# Nanobody replacements against an Arenibacter lipocalin-like protein

The nanobody covers a patch of β-strands and adjoining loops on a lipocalin-like protein from Arenibacter. The binding outcomes given here are computational estimates based on predicted structures, and neither has been measured.

Target, possibly one domain of the protein: MKETIILCLIFFHVGVFGQKVEPEVENEFIGSWSLVSITNIYENGNKVEPYGQNPDGLLIFDADGNYAIQILKKNRPLIASGNKNTSTAEENAAIVKGFNAHYGRYSVDPSTGIIAFNIVHASFPNWENKIQKRAFSCHNRVLTYKVTNTTQGDNAVIAEVVWKKRN

Starting nanobody: QVKLQESGGGLVQPGESLTLSCAVSVRLEFVAKLGWYRQAPGKQREMVASIFFSGSTFYLDSVKGRFTVSRDNTKNTVKLQMNSLKPEDTAIYYCNALRLRDDELYDYWGQGTQVTVSS

Predicted starting complex, target first:
Amino acid sequence: MKETIILCLIFFHVGVFGQKVEPEVENEFIGSWSLVSITNIYENGNKVEPYGQNPDGLLIFDADGNYAIQILKKNRPLIASGNKNTSTAEENAAIVKGFNAHYGRYSVDPSTGIIAFNIVHASFPNWENKIQKRAFSCHNRVLTYKVTNTTQGDNAVIAEVVWKKRN
Amino acid sequence: QVKLQESGGGLVQPGESLTLSCAVSVRLEFVAKLGWYRQAPGKQREMVASIFFSGSTFYLDSVKGRFTVSRDNTKNTVKLQMNSLKPEDTAIYYCNALRLRDDELYDYWGQGTQVTVSS
Repeated sequence: MKETIILCLIFFHVGVFGQKVEPEVENEFIGSWSLVSITNIYENGNKVEPYGQNPDGLLIFDADGNYAIQILKKNRPLIASGNKNTSTAEENAAIVKGFNAHYGRYSVDPSTGIIAFNIVHASFPNWENKIQKRAFSCHNRVLTYKVTNTTQGDNAVIAEVVWKKRN
Repeated sequence: QVKLQESGGGLVQPGESLTLSCAVSVRLEFVAKLGWYRQAPGKQREMVASIFFSGSTFYLDSVKGRFTVSRDNTKNTVKLQMNSLKPEDTAIYYCNALRLRDDELYDYWGQGTQVTVSS
């Protein structure tokens, strides 16, 4: 049965190298997550939601260390022609601005409270093969992560994303 | 740059209490983790207590139940309440801030405050 196999794996690792390496990743993050909010928080306290209120998104972490993210603005305009190959430049720009997707590998460091996204492929190609690091909180099926980004004039903004676990 | 200024160190008898305080030059929501380290003569600096942006805390085993870390986001301060002090707690105590900015981690340190527990 499944429980017997799990107990055997737990007992196979003794000492420093015998510790179970993956339980926190499997227990807390693994699964599907629905987007709750994306917020930029400025030093003056102003908040901006770059994807609007109630954005759509899906985040998946798997047990093998892969992740996938897709984030979309709620109110994206349709292509007037109905044909993907005949959209206008303005329509294409609006679609690109309202969309963010990437996937790759993830890792979690509990001692620093940091999750790292090692981006393999992304809708914004300049992120490919880059690592994005986020301070995280994962409690009661809510995942919050954030980073401070430098803005123009050496100011700072917090980019905060909140996810809720599905099911 | 993040500046950290400790206060509250001193000389005490075994079993007494001290409160260390650290003033932080930036709003605490811009810091991923805050905490206290200590260094006794001839030893490596060791983590004593940490508080993450979520409010979660972590302590060195030898101080659990005696020391409490807390923060005040409105005053931009972090505190270490040290109760039941022992001679082995004698050290320079440093405030630490871990900032995550532009996908890079930066550690900032105060200049330290001496805590001496006499025998």

Numbering is sequential along each chain, not by an antibody scheme. Replaced residues belong to the nanobody, and the partners they contact belong to the target. Each round modifies the baseline, the best design so far, and is compared with it.

## Round 1

F52L+R99V+L100G alters CDR2 and CDR3. F52 rests on the S111–G113 loop, R99 grazes T148 and A156, and L100 lies against K133–A135 and V147, hydrogen bonding backbone to backbone with T148.

Computed binding falls sharply. The model finds no reliable pose, although glycine plausibly leaves a hydrophobic gap and loosens CDR3.

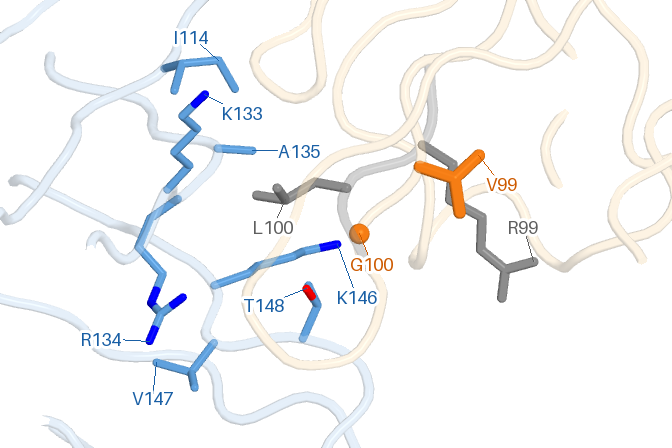
L100G and R99V near target K133–A135 and K146–T148, with old side chains gray, new ones orange and target residues blue. Each close-up shows one of several predicted models, with close polar atoms joined by dashes; only those that persist from model to model count as bonds in the text.

## Round 2

In K33R+L100I+D102S, CDR1's K33 starts with a hydrogen bond to the S111 backbone. L100 lies on the strands, and D102 hydrogen bonds to T148 and T150 while touching N149.

The variant is far less likely to bind, by the model. Its placement is uncertain, but serine may be too short to reproduce aspartate's bonding.

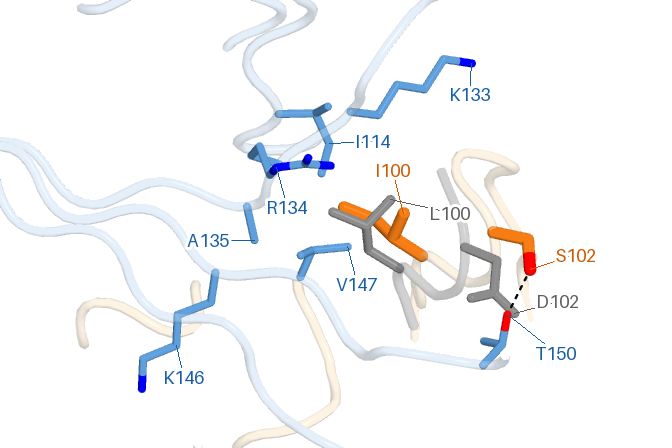
L100I and D102S with target K133–A135, V147 and T150.

## Round 3

A32V+R99M+D102V replaces A32, which brushes A135, along with the loosely engaged R99 and the T148–T150 partner D102.

By the score, the result is much inferior. No dependable complex emerges. Valine's side chain cannot hydrogen bond, which may matter beside these polar residues.

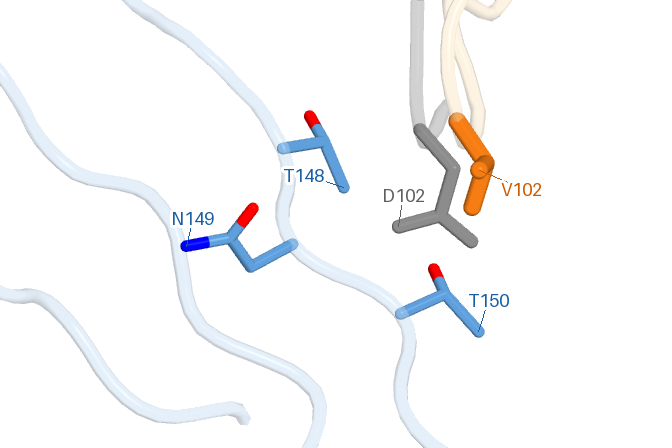
D102V beside target T148, N149 and T150.

## Round 4

R27T+K33Q+L100V changes the CDR1 residues bonded to the backbones of E43 and S111, plus the leucine lying on K133–A135 and V147.

Much weaker binding is predicted. T27 has no lasting contact, and Q33 only skims S111 and T112. V100 keeps the T148 bond and touches I114, K133 and V147. The shorter CDR1 side chains probably cannot reach their former partners.

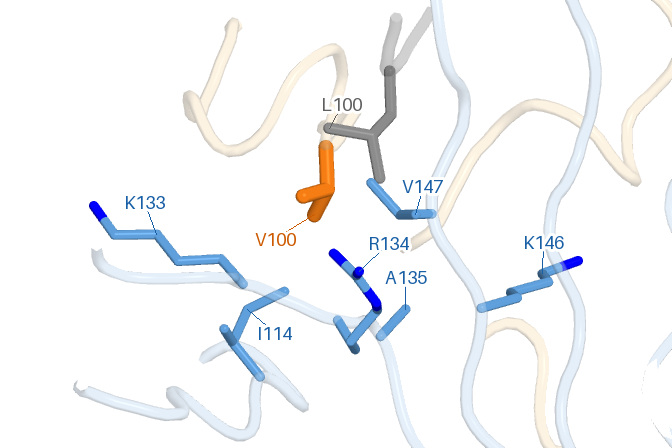
L100V among target I114, K133–A135 and V147.

## Round 5

A32I+L100V+D103N involves A32 near A135, L100 on the strands, and D103, which touches Q132, bonds to the K133 backbone and forms a salt bridge with R134.

The combination is expected to hurt greatly. The pose is unresolved, so losing the charge opposite R134 is only one candidate explanation.

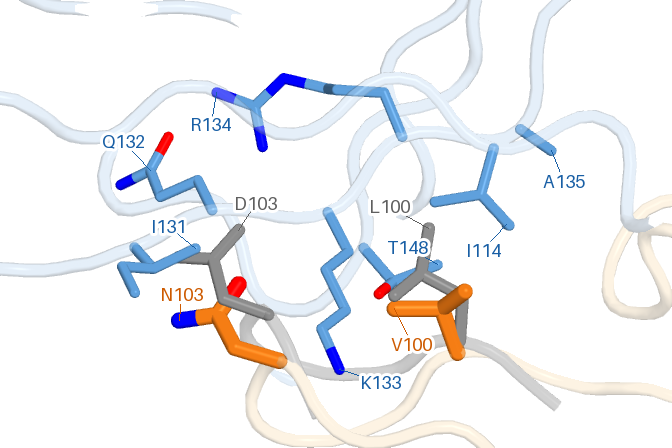
L100V and D103N near target I114 and Q132–A135.

## Round 6

R27L+F30Y+S54T modifies R27, bonded to the E43 backbone, F30, nestled among E43, T148, A156 and I158, and S54, which touches S137.

Computed binding drops steeply. Without a trustworthy pose the cause is unclear, though leucine cannot make arginine's bond and tyrosine's hydroxyl could crowd the site.

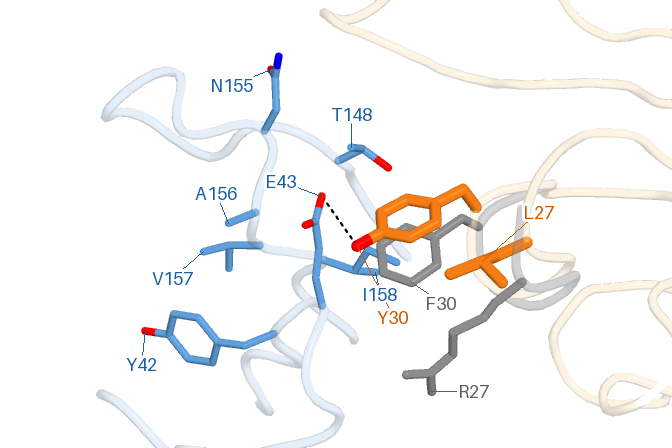
F30Y and R27L near target E43, T148, A156 and I158.

## Round 7

F53L+L100V shrinks two residues that both touch A135. F53 also covers F136, S137 and K146, while L100 reaches K133, R134 and V147.

This design is predicted to bind far more weakly. L53 retains only A135 and K146, V100 touches I114 and K133, and CDR1 loses its hydrogen bonds to E43 and K146. Trimming neighboring side chains together may leave the strands poorly covered.

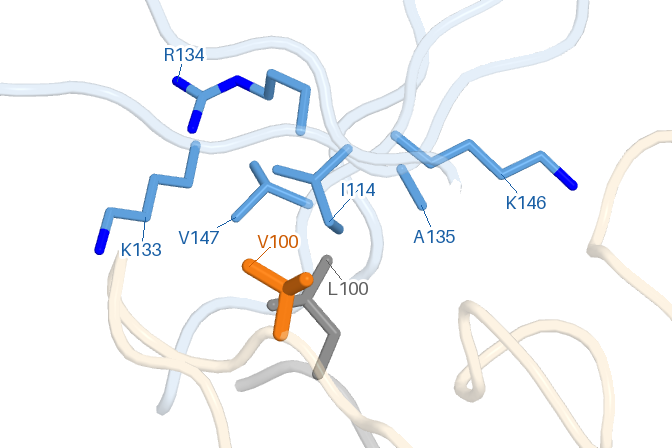
L100V with target I114, K133–A135 and V147.

## Round 8

K33R+F58V exchanges the lysine bonded to the S111 backbone and a CDR2 phenylalanine with no persistent partner.

The pair is superior by the score and becomes the baseline. R33 keeps the bond, and V58 stays off the target. Arginine may suit a backbone carbonyl, but the contacts neither explain the gain nor separate the replacements.

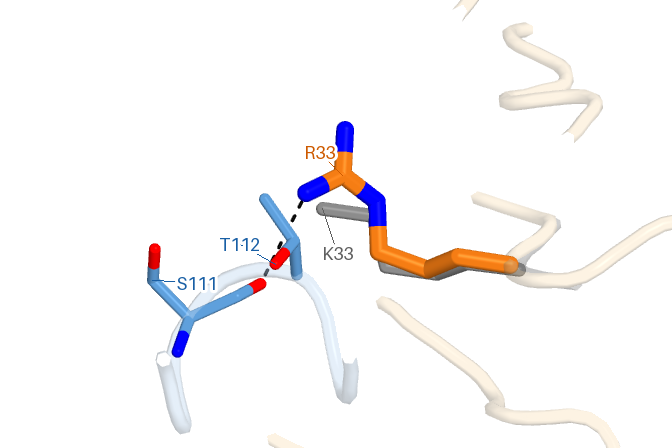
K33R beside target S111 and T112.

## Round 9

E29K+A32N+F52I affects E29, whose backbone bonds to K146, A32, close to I114 and A135, and F52 on the S111–G113 loop.

The model rates binding as much less likely. K29 preserves the bond and touches I158, while N32 brushes T112 and A135. I52 merely skims P110–G113, suggesting that a flat ring covers this loop better.

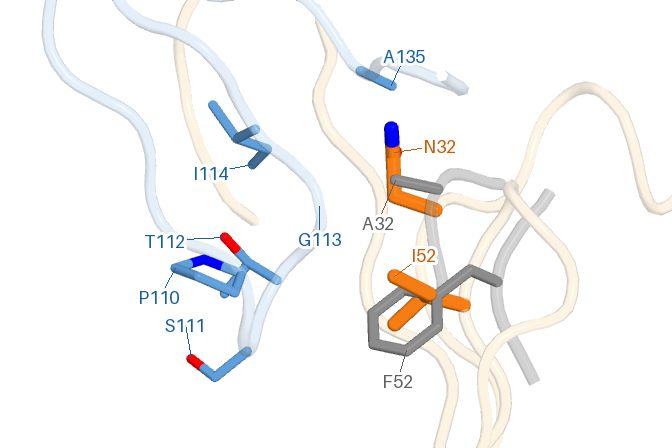
F52I and A32N near target P110–I114 and A135.

## Round 10

S56R+V58I+L100V changes two CDR2 residues without stable contacts and the leucine against K133–A135 and V147.

Computed binding goes up, and all three replacements carry forward. R56 bonds to the P110 backbone, while I58 remains unengaged. V100 touches I114, K133 and V147 and bonds to T148. Arginine's reach plausibly contributes, and valine at 100 appears tolerable in this setting.

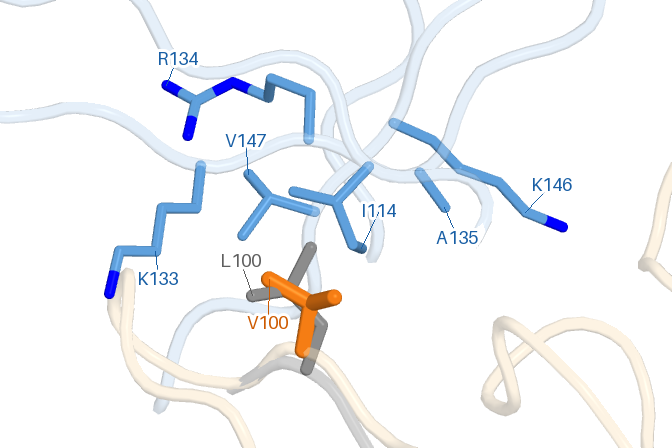
L100V against target I114, K133–A135 and V147.

## Round 11

In E29V+F53D+S54H, the outgoing E29 contacts K146 and I158, F53 spans A135–S137, T144 and K146, and S54 touches S137.

These replacements are expected to hurt. V29 and H54 keep their predecessors' contacts, but D53 has only a salt bridge with K146. An exposed charge pair probably repays little of the lost aromatic packing.

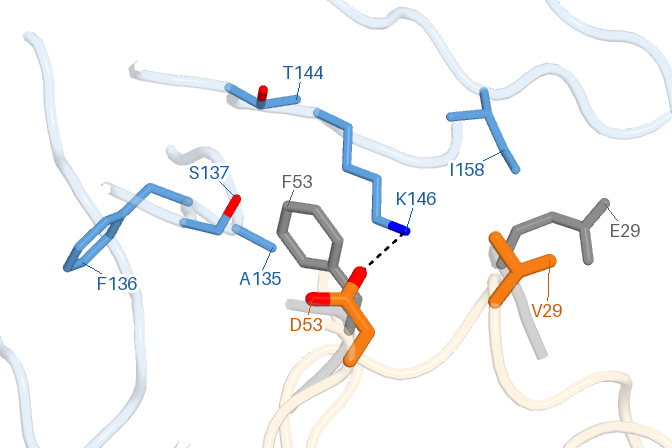
F53D and E29V near target A135–S137, K146 and I158.

## Round 12

L105R+Y106L replaces CDR3's L105, which rests on I114 and K133, and Y106, which has no regular partner.

Predicted binding is far weaker. R105 touches T112 and I114, and L106 stays unengaged. The nanobody shifts, gaining a D102 salt bridge to R134 but losing contacts at F30, F52 and S54. A positive charge may fit poorly between hydrophobic I114 and positive K133.

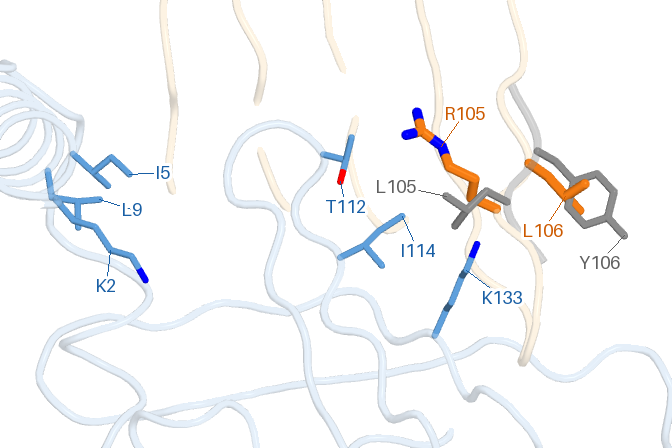
L105R and Y106L with target T112, I114 and K133.

## Round 13

F52T+L98Y+D102T alters F52 on S111–G113, CDR3's L98 on T112, and D102 along T148–T150.

The design scores as markedly inferior. It has no credible pose. Threonine may provide neither the ring's coverage at 52 nor aspartate's bonding at 102.

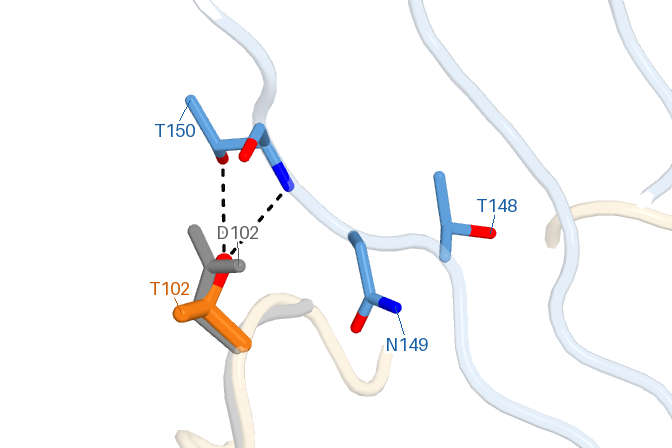
D102T beside target T148, N149 and T150.

## Round 14

S54G+R99L+V100L changes S54 on S137, R99 near T148 and A156, and V100 against I114, K133 and V147.

Tighter binding is predicted, making this the baseline. The restored L100 adds R134 and A135, and R56 now also rests on P110. G54 grazes S137, L99 has no steady partner, and nanobody R101 loses hydrogen bonds. Leucine's fuller coverage may help, though its effect is not isolated.

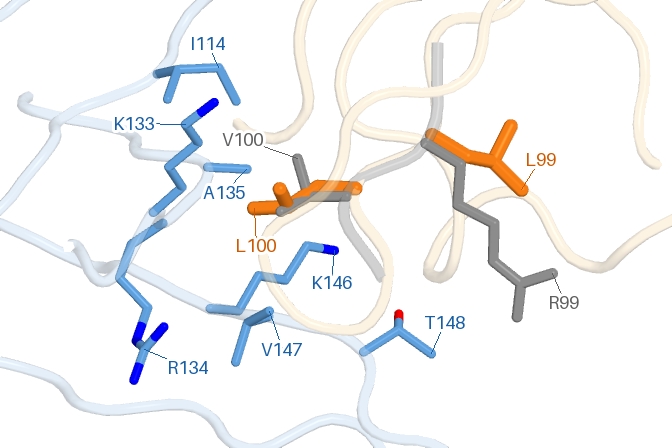
V100L and R99L near target I114, K133–A135 and K146–T148.

## Round 15

F53W+I58V+R101L replaces F53 across A135–S137, T144 and K146, I58 at the edge of S111, and R101, lightly touching T148 and T150.

Computed binding goes down, so the baseline stands. W53 and L101 keep the same partners, while V58 loses touch. The pose moves, breaking the E29 bond to K146 and the packing of R56 on P110 and L100 on I114. The larger ring may displace its neighbors.

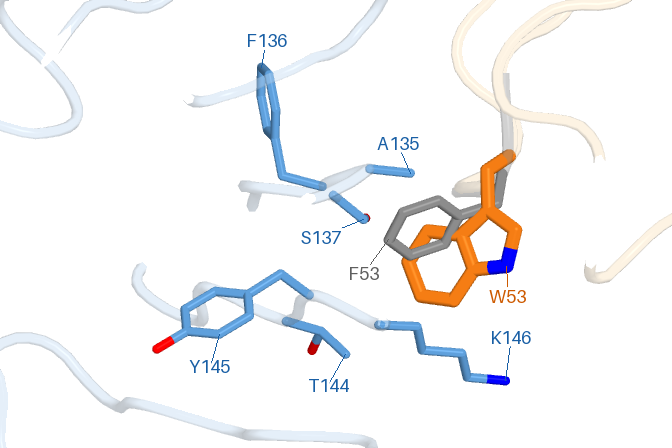
F53W over target A135–S137 and T144–K146.

## What the predictions favor

The best design comes from round 14 and carries K33R+S54G+S56R+F58I+R99L. Its interface is modelled confidently, and it is far more likely to bind than the starting nanobody, by the model.

Final nanobody: QVKLQESGGGLVQPGESLTLSCAVSVRLEFVARLGWYRQAPGKQREMVASIFFGGRTIYLDSVKGRFTVSRDNTKNTVKLQMNSLKPEDTAIYYCNALLLRDDELYDYWGQGTQVTVSS

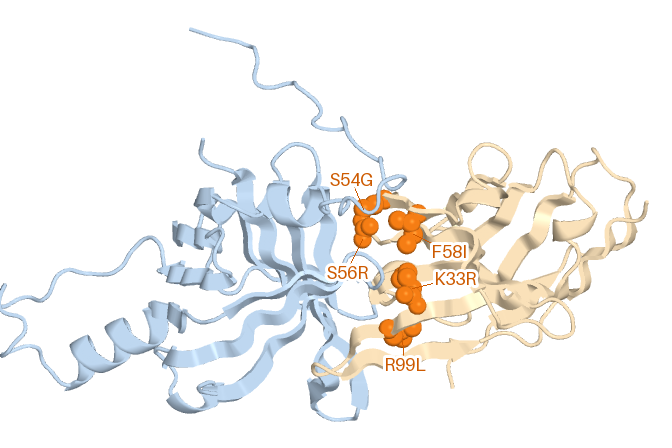
The final complex, with the target pale blue, the nanobody pale orange and side chains that differ from the start as orange spheres.

Because replacements came in groups, individual preferences remain inferences. The predictions favor hydrophobic coverage of the target's strands, with nanobody F30 near A156 and I158, F53 across A135–S137, L100 between K133 and V147, and L105 on I114. The target's P110–G113 loop appears to suit the ring of F52, supported by L98, and long hydrogen bond donors such as R33 and R56 for its backbone.

In CDR3, the models favor D102 along target T148–T150 and D103 opposite target R134, with backbone bonds from L100 and D102 to T148. They argue against shrinking either CDR2 phenylalanine, enlarging F53, removing either aspartate's charge, or placing glycine at 100 or arginine at 105.